Engineer: The target is a bacterial (S)-ureidoglycine aminohydrolase cupin domain-containing protein: MPTVNDITVQKPTEREITHCQTWPIWTCGVSEFEWEYTQTEKCLIIEGRVTISDNPDSGQTVSFGPGDFVVLPDRLKCFWKVTEPVKKHYNFQ

The starting nanobody, numbered sequentially along its chain, is: QVQLVESGGGLVQVGGSLRLSCVVSGSVSSIIMIGWYRQAPGKRREMVADIYSDGNIYYAGSVKGRFTISRDNAKKTSYLQMNNVKPEDTGVYYCRLNSRSLYWGQGTQVTVSS

Backbone model:
Amino acid sequence: MPTVNDITVQKPTEREITHCQTWPIWTCGVSEFEWEYTQTEKCLIIEGRVTISDNPDSGQTVSFGPGDFVVLPDRLKCFWKVTEPVKKHYNFQ
Amino acid sequence: QVQLVESGGGLVQVGGSLRLSCVVSGSVSSIIMIGWYRQAPGKRREMVADIYSDGNIYYAGSVKGRFTISRDNAKKTSYLQMNNVKPEDTGVYYCRLNSRSLYWGQGTQVTVSS
């Protein structure tokens, strides 16, 4: 089973940024919630700040913000903490 | 405790319509979103539609323009209106609720026949 360590966060190439512009937009205000992935998500973060942990009180975390290209693997069960309102292009594989 | 109960599934002909309902019972604080997922035989569960507490709605590309998600907060119910159904819409449809905890319903079968 994947963990937050299987999330990849990297800066995209210019080609990748252009491709991501064809994907729909998702927004979410300051909140926290449990999430289970049933498909791999690829996303380009435009605004905001997110910290994802395996559990609500887990020490293991991954954080990302504007300009990051993020891949969240299928089967990941995680806890999202949105600390600044997020806007992203997203695509489920 | 918290339970999600789906209803409205059944047999529907290609091009037809069905309306699914998901009733939430029990006490759930800070609901962030309610969604519908589906699972065809031999495949993994996939997102169909999500409706957020702030009113934002998201659809899978394969159903956009054909399916409509809605909610009635007074009845603690989410609906999925399925129009112009296709054979690939066949599967078990699950309601999901995201708060600090995540809840799944038991699922309701939708079978699209030609």

Where do they meet?

Analyst: Mostly on target strands, which carry the aromatics Trp26, Phe33, Trp35, Phe79, Tyr90 and Phe92 and the acids Glu32, Glu34 and Glu36. All three nanobody CDRs and some framework residues take part. Every structure and outcome here is a computed prediction, with no assay behind it.

Engineer: What does S99G do in CDR3?

Analyst: It scores level with the start, which remains the working design. Serine and glycine make the same backbone-to-backbone hydrogen bond with target Glu34, so the side chain seems dispensable.

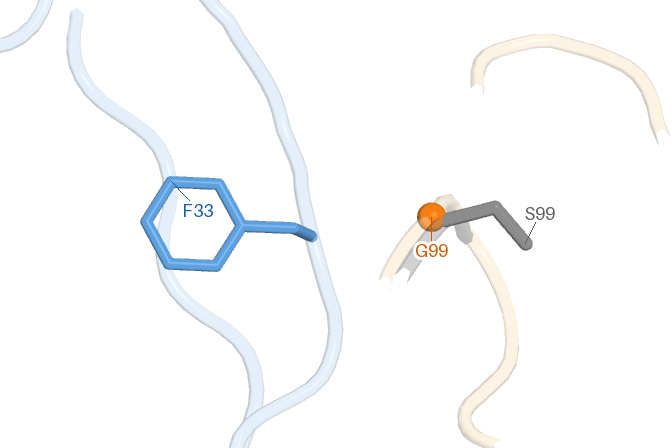
S99G beside target Phe33, with the old side chain gray, the new one orange and target residues blue. These views use one predicted model apiece and draw its polar contacts as dashes; only those that persist from model to model count as bonds in the text.

Engineer: And M33W, in CDR1?

Analyst: That comes out far behind in the prediction. Binder Met33 rests against target Phe33 and Trp35, whereas the variant has no reliable pose. A rigid indole may not fit where flexible methionine does.

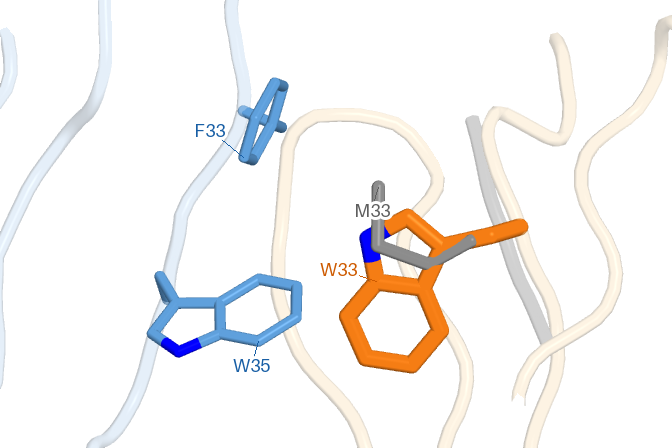
M33W overlaid on the earlier pose, with target Phe33 and Trp35.

Engineer: What about M33E/Y52L/Y58F/R100I, across all three CDRs?

Analyst: It scores far below the working design, with no dependable placement. The edits remove Met33, the CDR2 tyrosines' hydrogen bonds to target Trp26 and Thr27, and Arg100's salt bridge to target Glu32. This trial cannot apportion the blame.

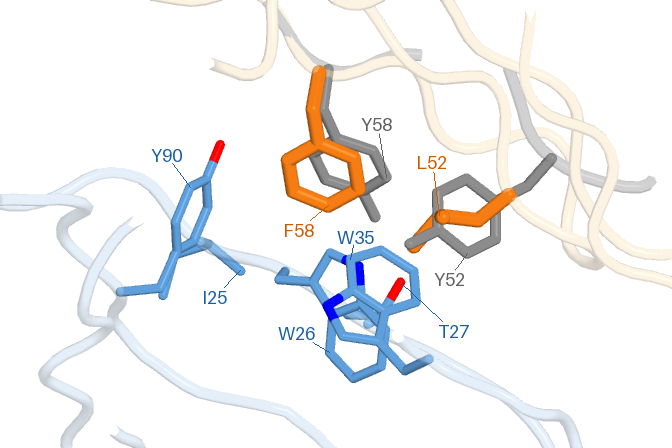
Y58F and Y52L on the earlier pose, near target Trp26, Thr27 and Tyr90.

Engineer: How does R100G fare alone?

Analyst: It is expected to hurt badly, and the pose becomes uncertain. In CDR3, Arg100 pairs its charge with target Glu32 and lies against target Phe79. Glycine can do neither, and may also loosen the loop.

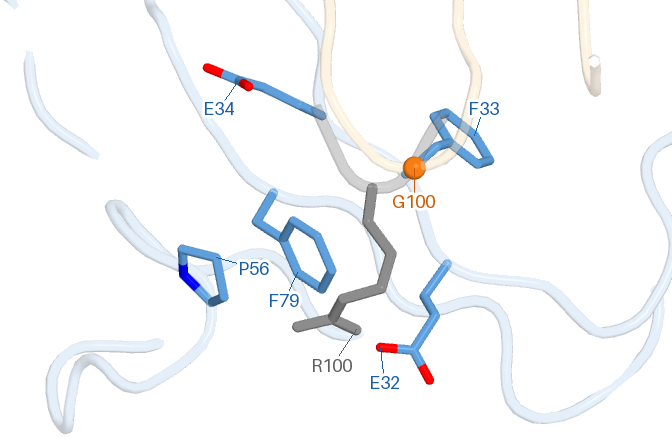
R100G superimposed on the earlier pose, with target Glu32 and Phe79.

Engineer: And R100S?

Analyst: Also far behind, without a trustworthy pose. Serine is less flexible than glycine but still short and uncharged, which suggests that arginine's reach and charge are what matter.

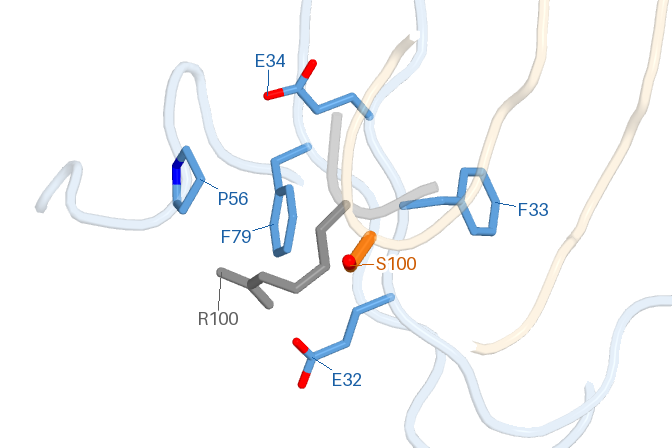
R100S with target Glu32, Glu34 and Phe79.

Engineer: Back in CDR1, what does M33Q give?

Analyst: A score far below the working design, and no settled pose. Glutamine is close to methionine in size, but polar. Taken with tryptophan's result, this implies that target Phe33 and Trp35 favor a slender, hydrophobic neighbor.

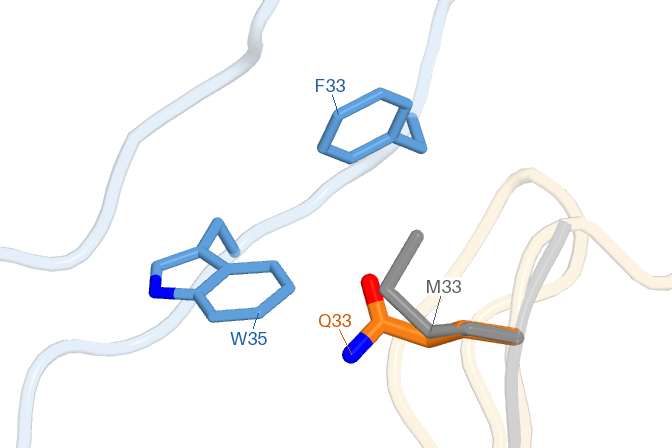
M33Q placed on the earlier pose, beside target Phe33 and Trp35.

Engineer: What happens with Y58H/S99A/S101Q/L102E, in CDR2 and CDR3?

Analyst: It falls far behind and cannot be placed confidently. Binder Tyr58 lay against target Trp26 and Tyr90, Ser99 bonded through its backbone, and Ser101 only grazed the target. Leu102 sat against target Glu34, Trp35 and Glu36, where another acid could be repelled, though no edit is isolated.

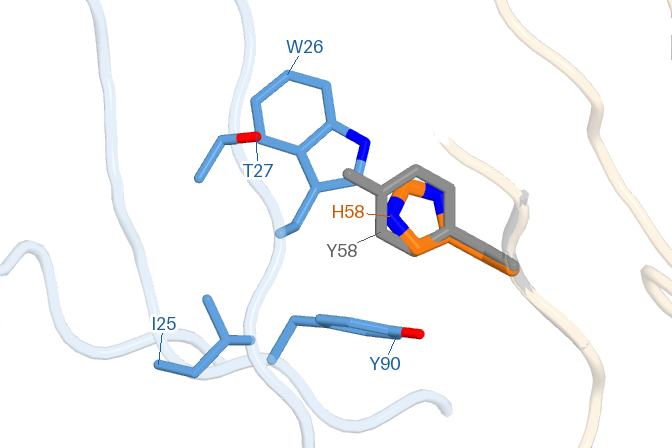
Y58H on the earlier pose, among target Trp26, Thr27 and Tyr90.

Engineer: And Y52F/D54E/Y58N/L102M, in the same loops?

Analyst: That comes out far ahead in the prediction and becomes the working design. Phe52 gives up tyrosine's hydrogen bond to target Trp26 but touches both Trp26 and Trp35. Glu54 reaches Trp26 and hydrogen-bonds to it, where the shorter aspartate had no lasting contact. Asn58 trades tyrosine's Trp26 and Thr27 contacts for a hydrogen bond to target Tyr90. Met102 keeps leucine's contacts with target Glu34 and Glu36 but leaves Trp35.

Elsewhere, binder Asn56 gains hydrogen bonds to target Ile25 and Tyr90, and Arg100 a backbone bond to Glu34. Binder Met33 parts from target Phe33, and Arg45 from target Thr38. The credit belongs to the edits as a group.

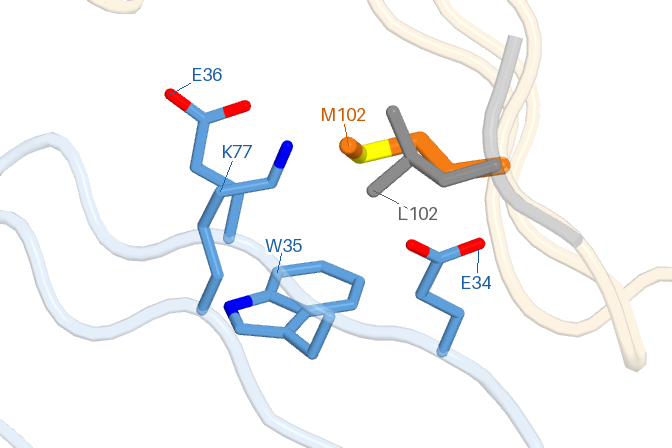
L102M with target Glu34, Trp35 and Glu36.

Engineer: From there, what does M102G do in CDR3?

Analyst: It is expected to hurt greatly, leaving no reliable pose. Glycine could still offer methionine's backbone bond to target Glu34, so the likelier causes are lost side-chain contact with Glu34 and Glu36, or a floppier backbone.

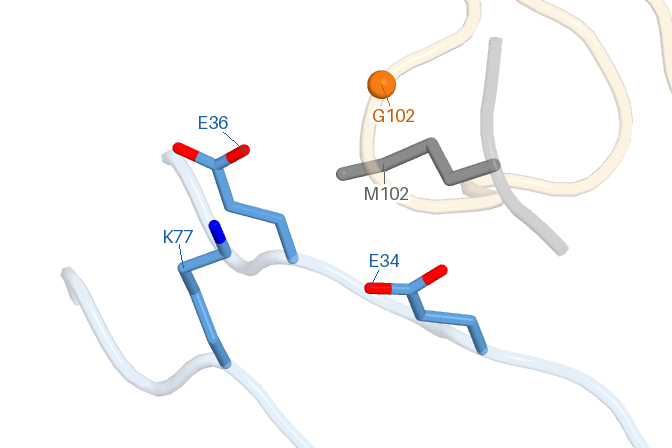
M102G overlaid on the earlier pose, with target Glu34 and Glu36.

Engineer: What about D50R, in CDR2?

Analyst: It scores above the working design and replaces it. Aspartate made no sustained contact, while arginine extends to target Phe92, plausibly because a long cationic side chain suits an aromatic ring. Binder Glu54 also switches its hydrogen bond from target Trp26 to the Thr27 backbone, and binder Arg96 settles against target Glu36.

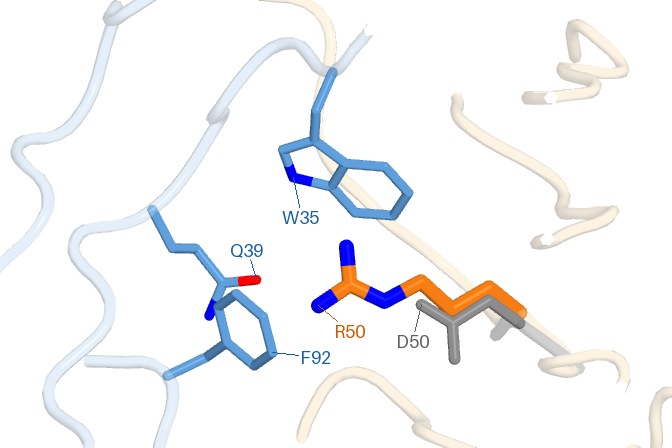
D50R near target Trp35, Gln39 and Phe92.

Engineer: How does F52L/N58K/S99R/S101D compare?

Analyst: It lands far behind, its pose unresolved. CDR2 loses the ring against target Trp26 and Trp35 and the amide bonded to target Tyr90. CDR3 gains a bulky residue at its backbone pairing and an acid near target Glu34. Any of these could contribute.

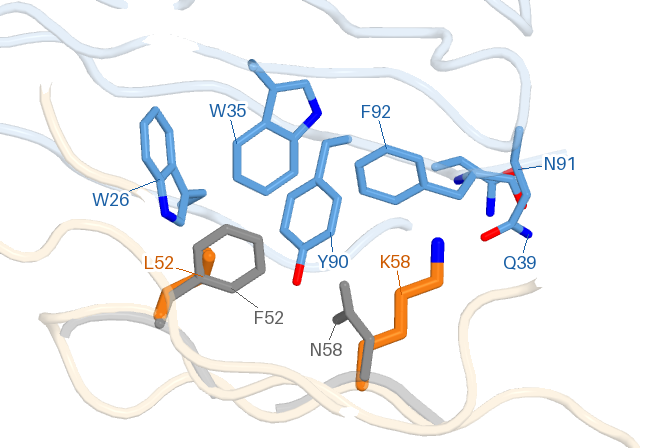
N58K and F52L on the earlier pose, with target Trp26, Trp35 and Tyr90.

Engineer: And S99G on this working design?

Analyst: The prediction is essentially unchanged, so serine stays. Once more, the backbone bond to target Glu34 survives without a side chain.

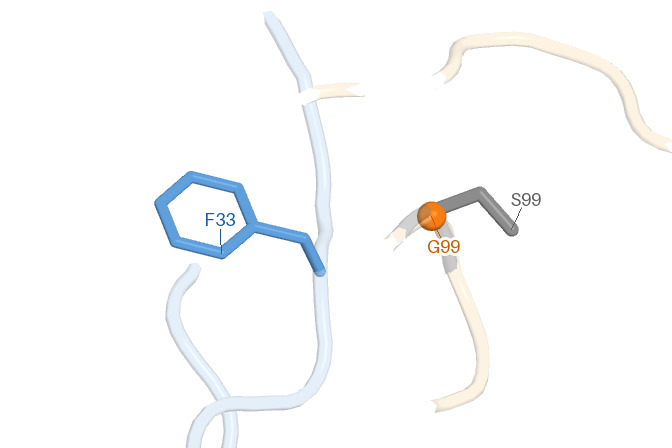
S99G next to target Phe33.

Engineer: What does M102T give?

Analyst: It scores about even, and methionine is retained. Threonine keeps the backbone bond to target Glu34 and swaps methionine's packing for a side-chain hydrogen bond to that acid, while binder Arg100 loses its backbone bond there. Unlike glycine, both residues can engage the target with a side chain, which may explain the tie.

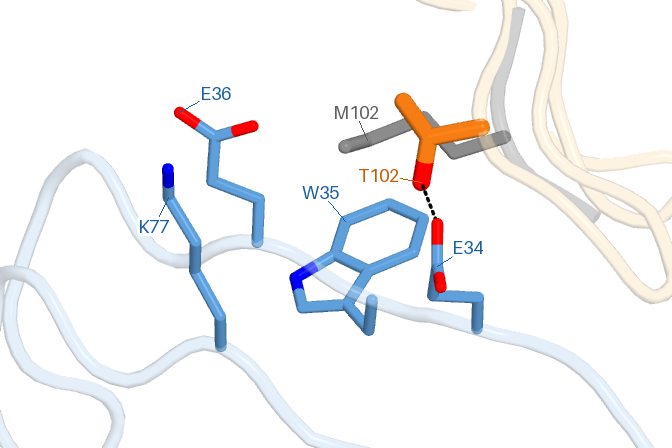
M102T beside target Glu34, Trp35 and Glu36.

Engineer: What about S30N/R50D/F52Y/E54D, in CDR1 and CDR2?

Analyst: That scores far below the working design. Binder position 30 has no stable contact either way, and Tyr52 still touches both target tryptophans. Asp54 hydrogen-bonds to target Thr27 but no longer lies against Trp26, Asp50 loses target Phe92, and binder Asn56 loses its bond to Tyr90. Reversing D50R probably accounts for part of the drop.

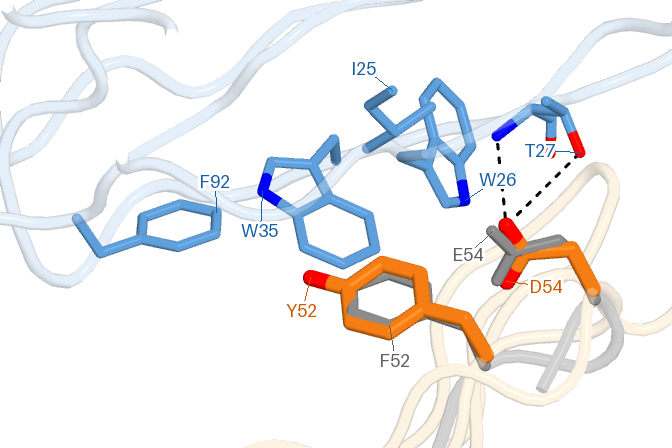
E54D and F52Y with target Trp26, Thr27 and Trp35.

Engineer: And F52Y by itself?

Analyst: It makes no real difference to the prediction, so phenylalanine remains. Either ring sits against target Trp26 and Trp35, and binder Arg50 now also touches Trp35. The hydroxyl alone therefore seems not to explain the previous drop.

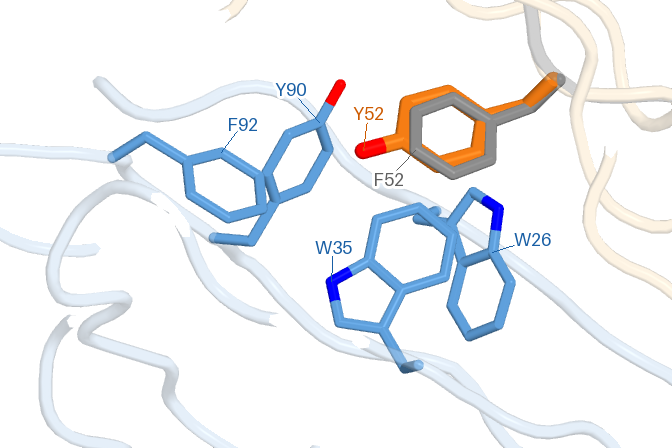
F52Y between target Trp26 and Trp35.

Engineer: How does R50E/F52Y/S99L/R100M fare?

Analyst: It comes out far behind, with no credible pose. It removes the arginine on target Phe92 and the one bridging to target Glu32, and adds bulk at binder position 99. Earlier trials make both arginines suspects, but these effects are not separated.

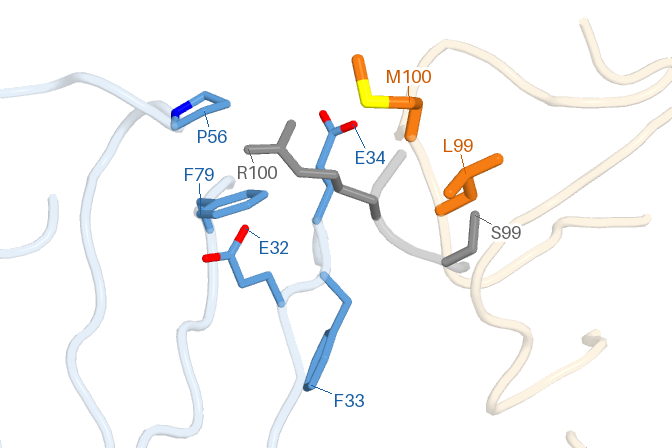
R100M and S99L on the earlier pose, near target Glu32, Glu34 and Phe79.

Engineer: What does N56S do in CDR2?

Analyst: It scores much the same, and asparagine is kept. Asn56 hydrogen-bonds to target Tyr90 and the Ile25 backbone, while serine only brushes them. The contacts do not explain why that costs so little.

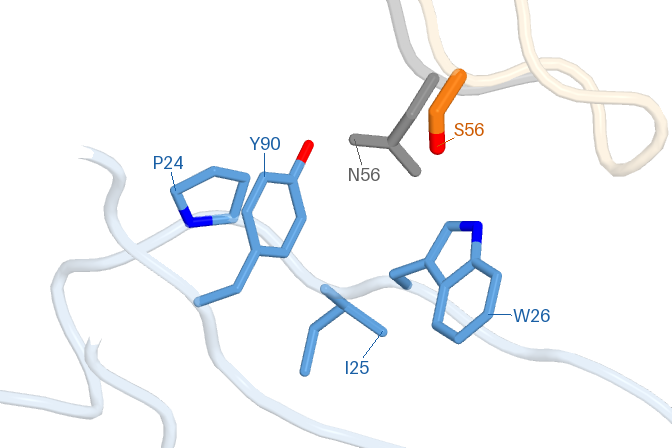
N56S with target Ile25, Trp26 and Tyr90.

Engineer: Which design is best overall?

Analyst: The one carrying D50R/Y52F/D54E/Y58N/L102M, which scores far above the start and has a confidently predicted interface: QVQLVESGGGLVQVGGSLRLSCVVSGSVSSIIMIGWYRQAPGKRREMVARIFSEGNINYAGSVKGRFTISRDNAKKTSYLQMNNVKPEDTGVYYCRLNSRSMYWGQGTQVTVSS

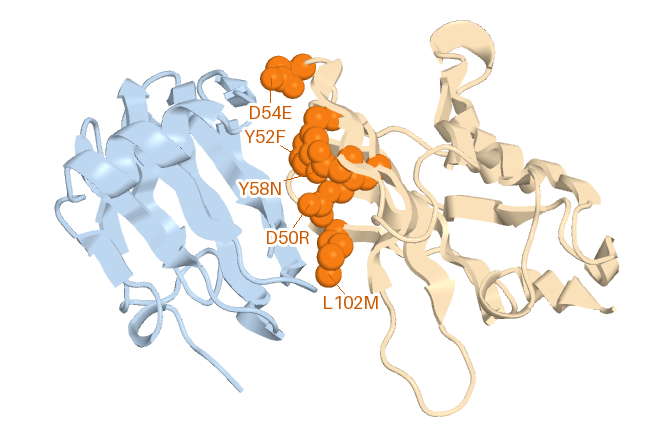
The final complex, with the target pale blue, the binder pale orange and side chains that differ from the start as orange spheres.

Engineer: So what does this target want from a binder?

Analyst: The predictions favor a CDR3 that pairs its backbone with target Glu34, with arginine at binder position 100 reaching Glu32 and Phe79. Position 99 accepts serine or glycine, and 102 accepts methionine or threonine. On the target's aromatic surface, they favor binder Met33 against Trp35, Arg50 against Phe92, and phenylalanine or tyrosine at 52 across Trp26 and Trp35. Binder Glu54 and Asn58 suit target Thr27 and Tyr90, although neither is tested alone, and position 56 tolerates serine.

They disfavor shortening Arg100, glycine at 102, a bulky or polar replacement for Met33, and returning to aspartate at 50. New acids in CDR3 near the target's glutamates also look risky, though that evidence comes only from combined edits.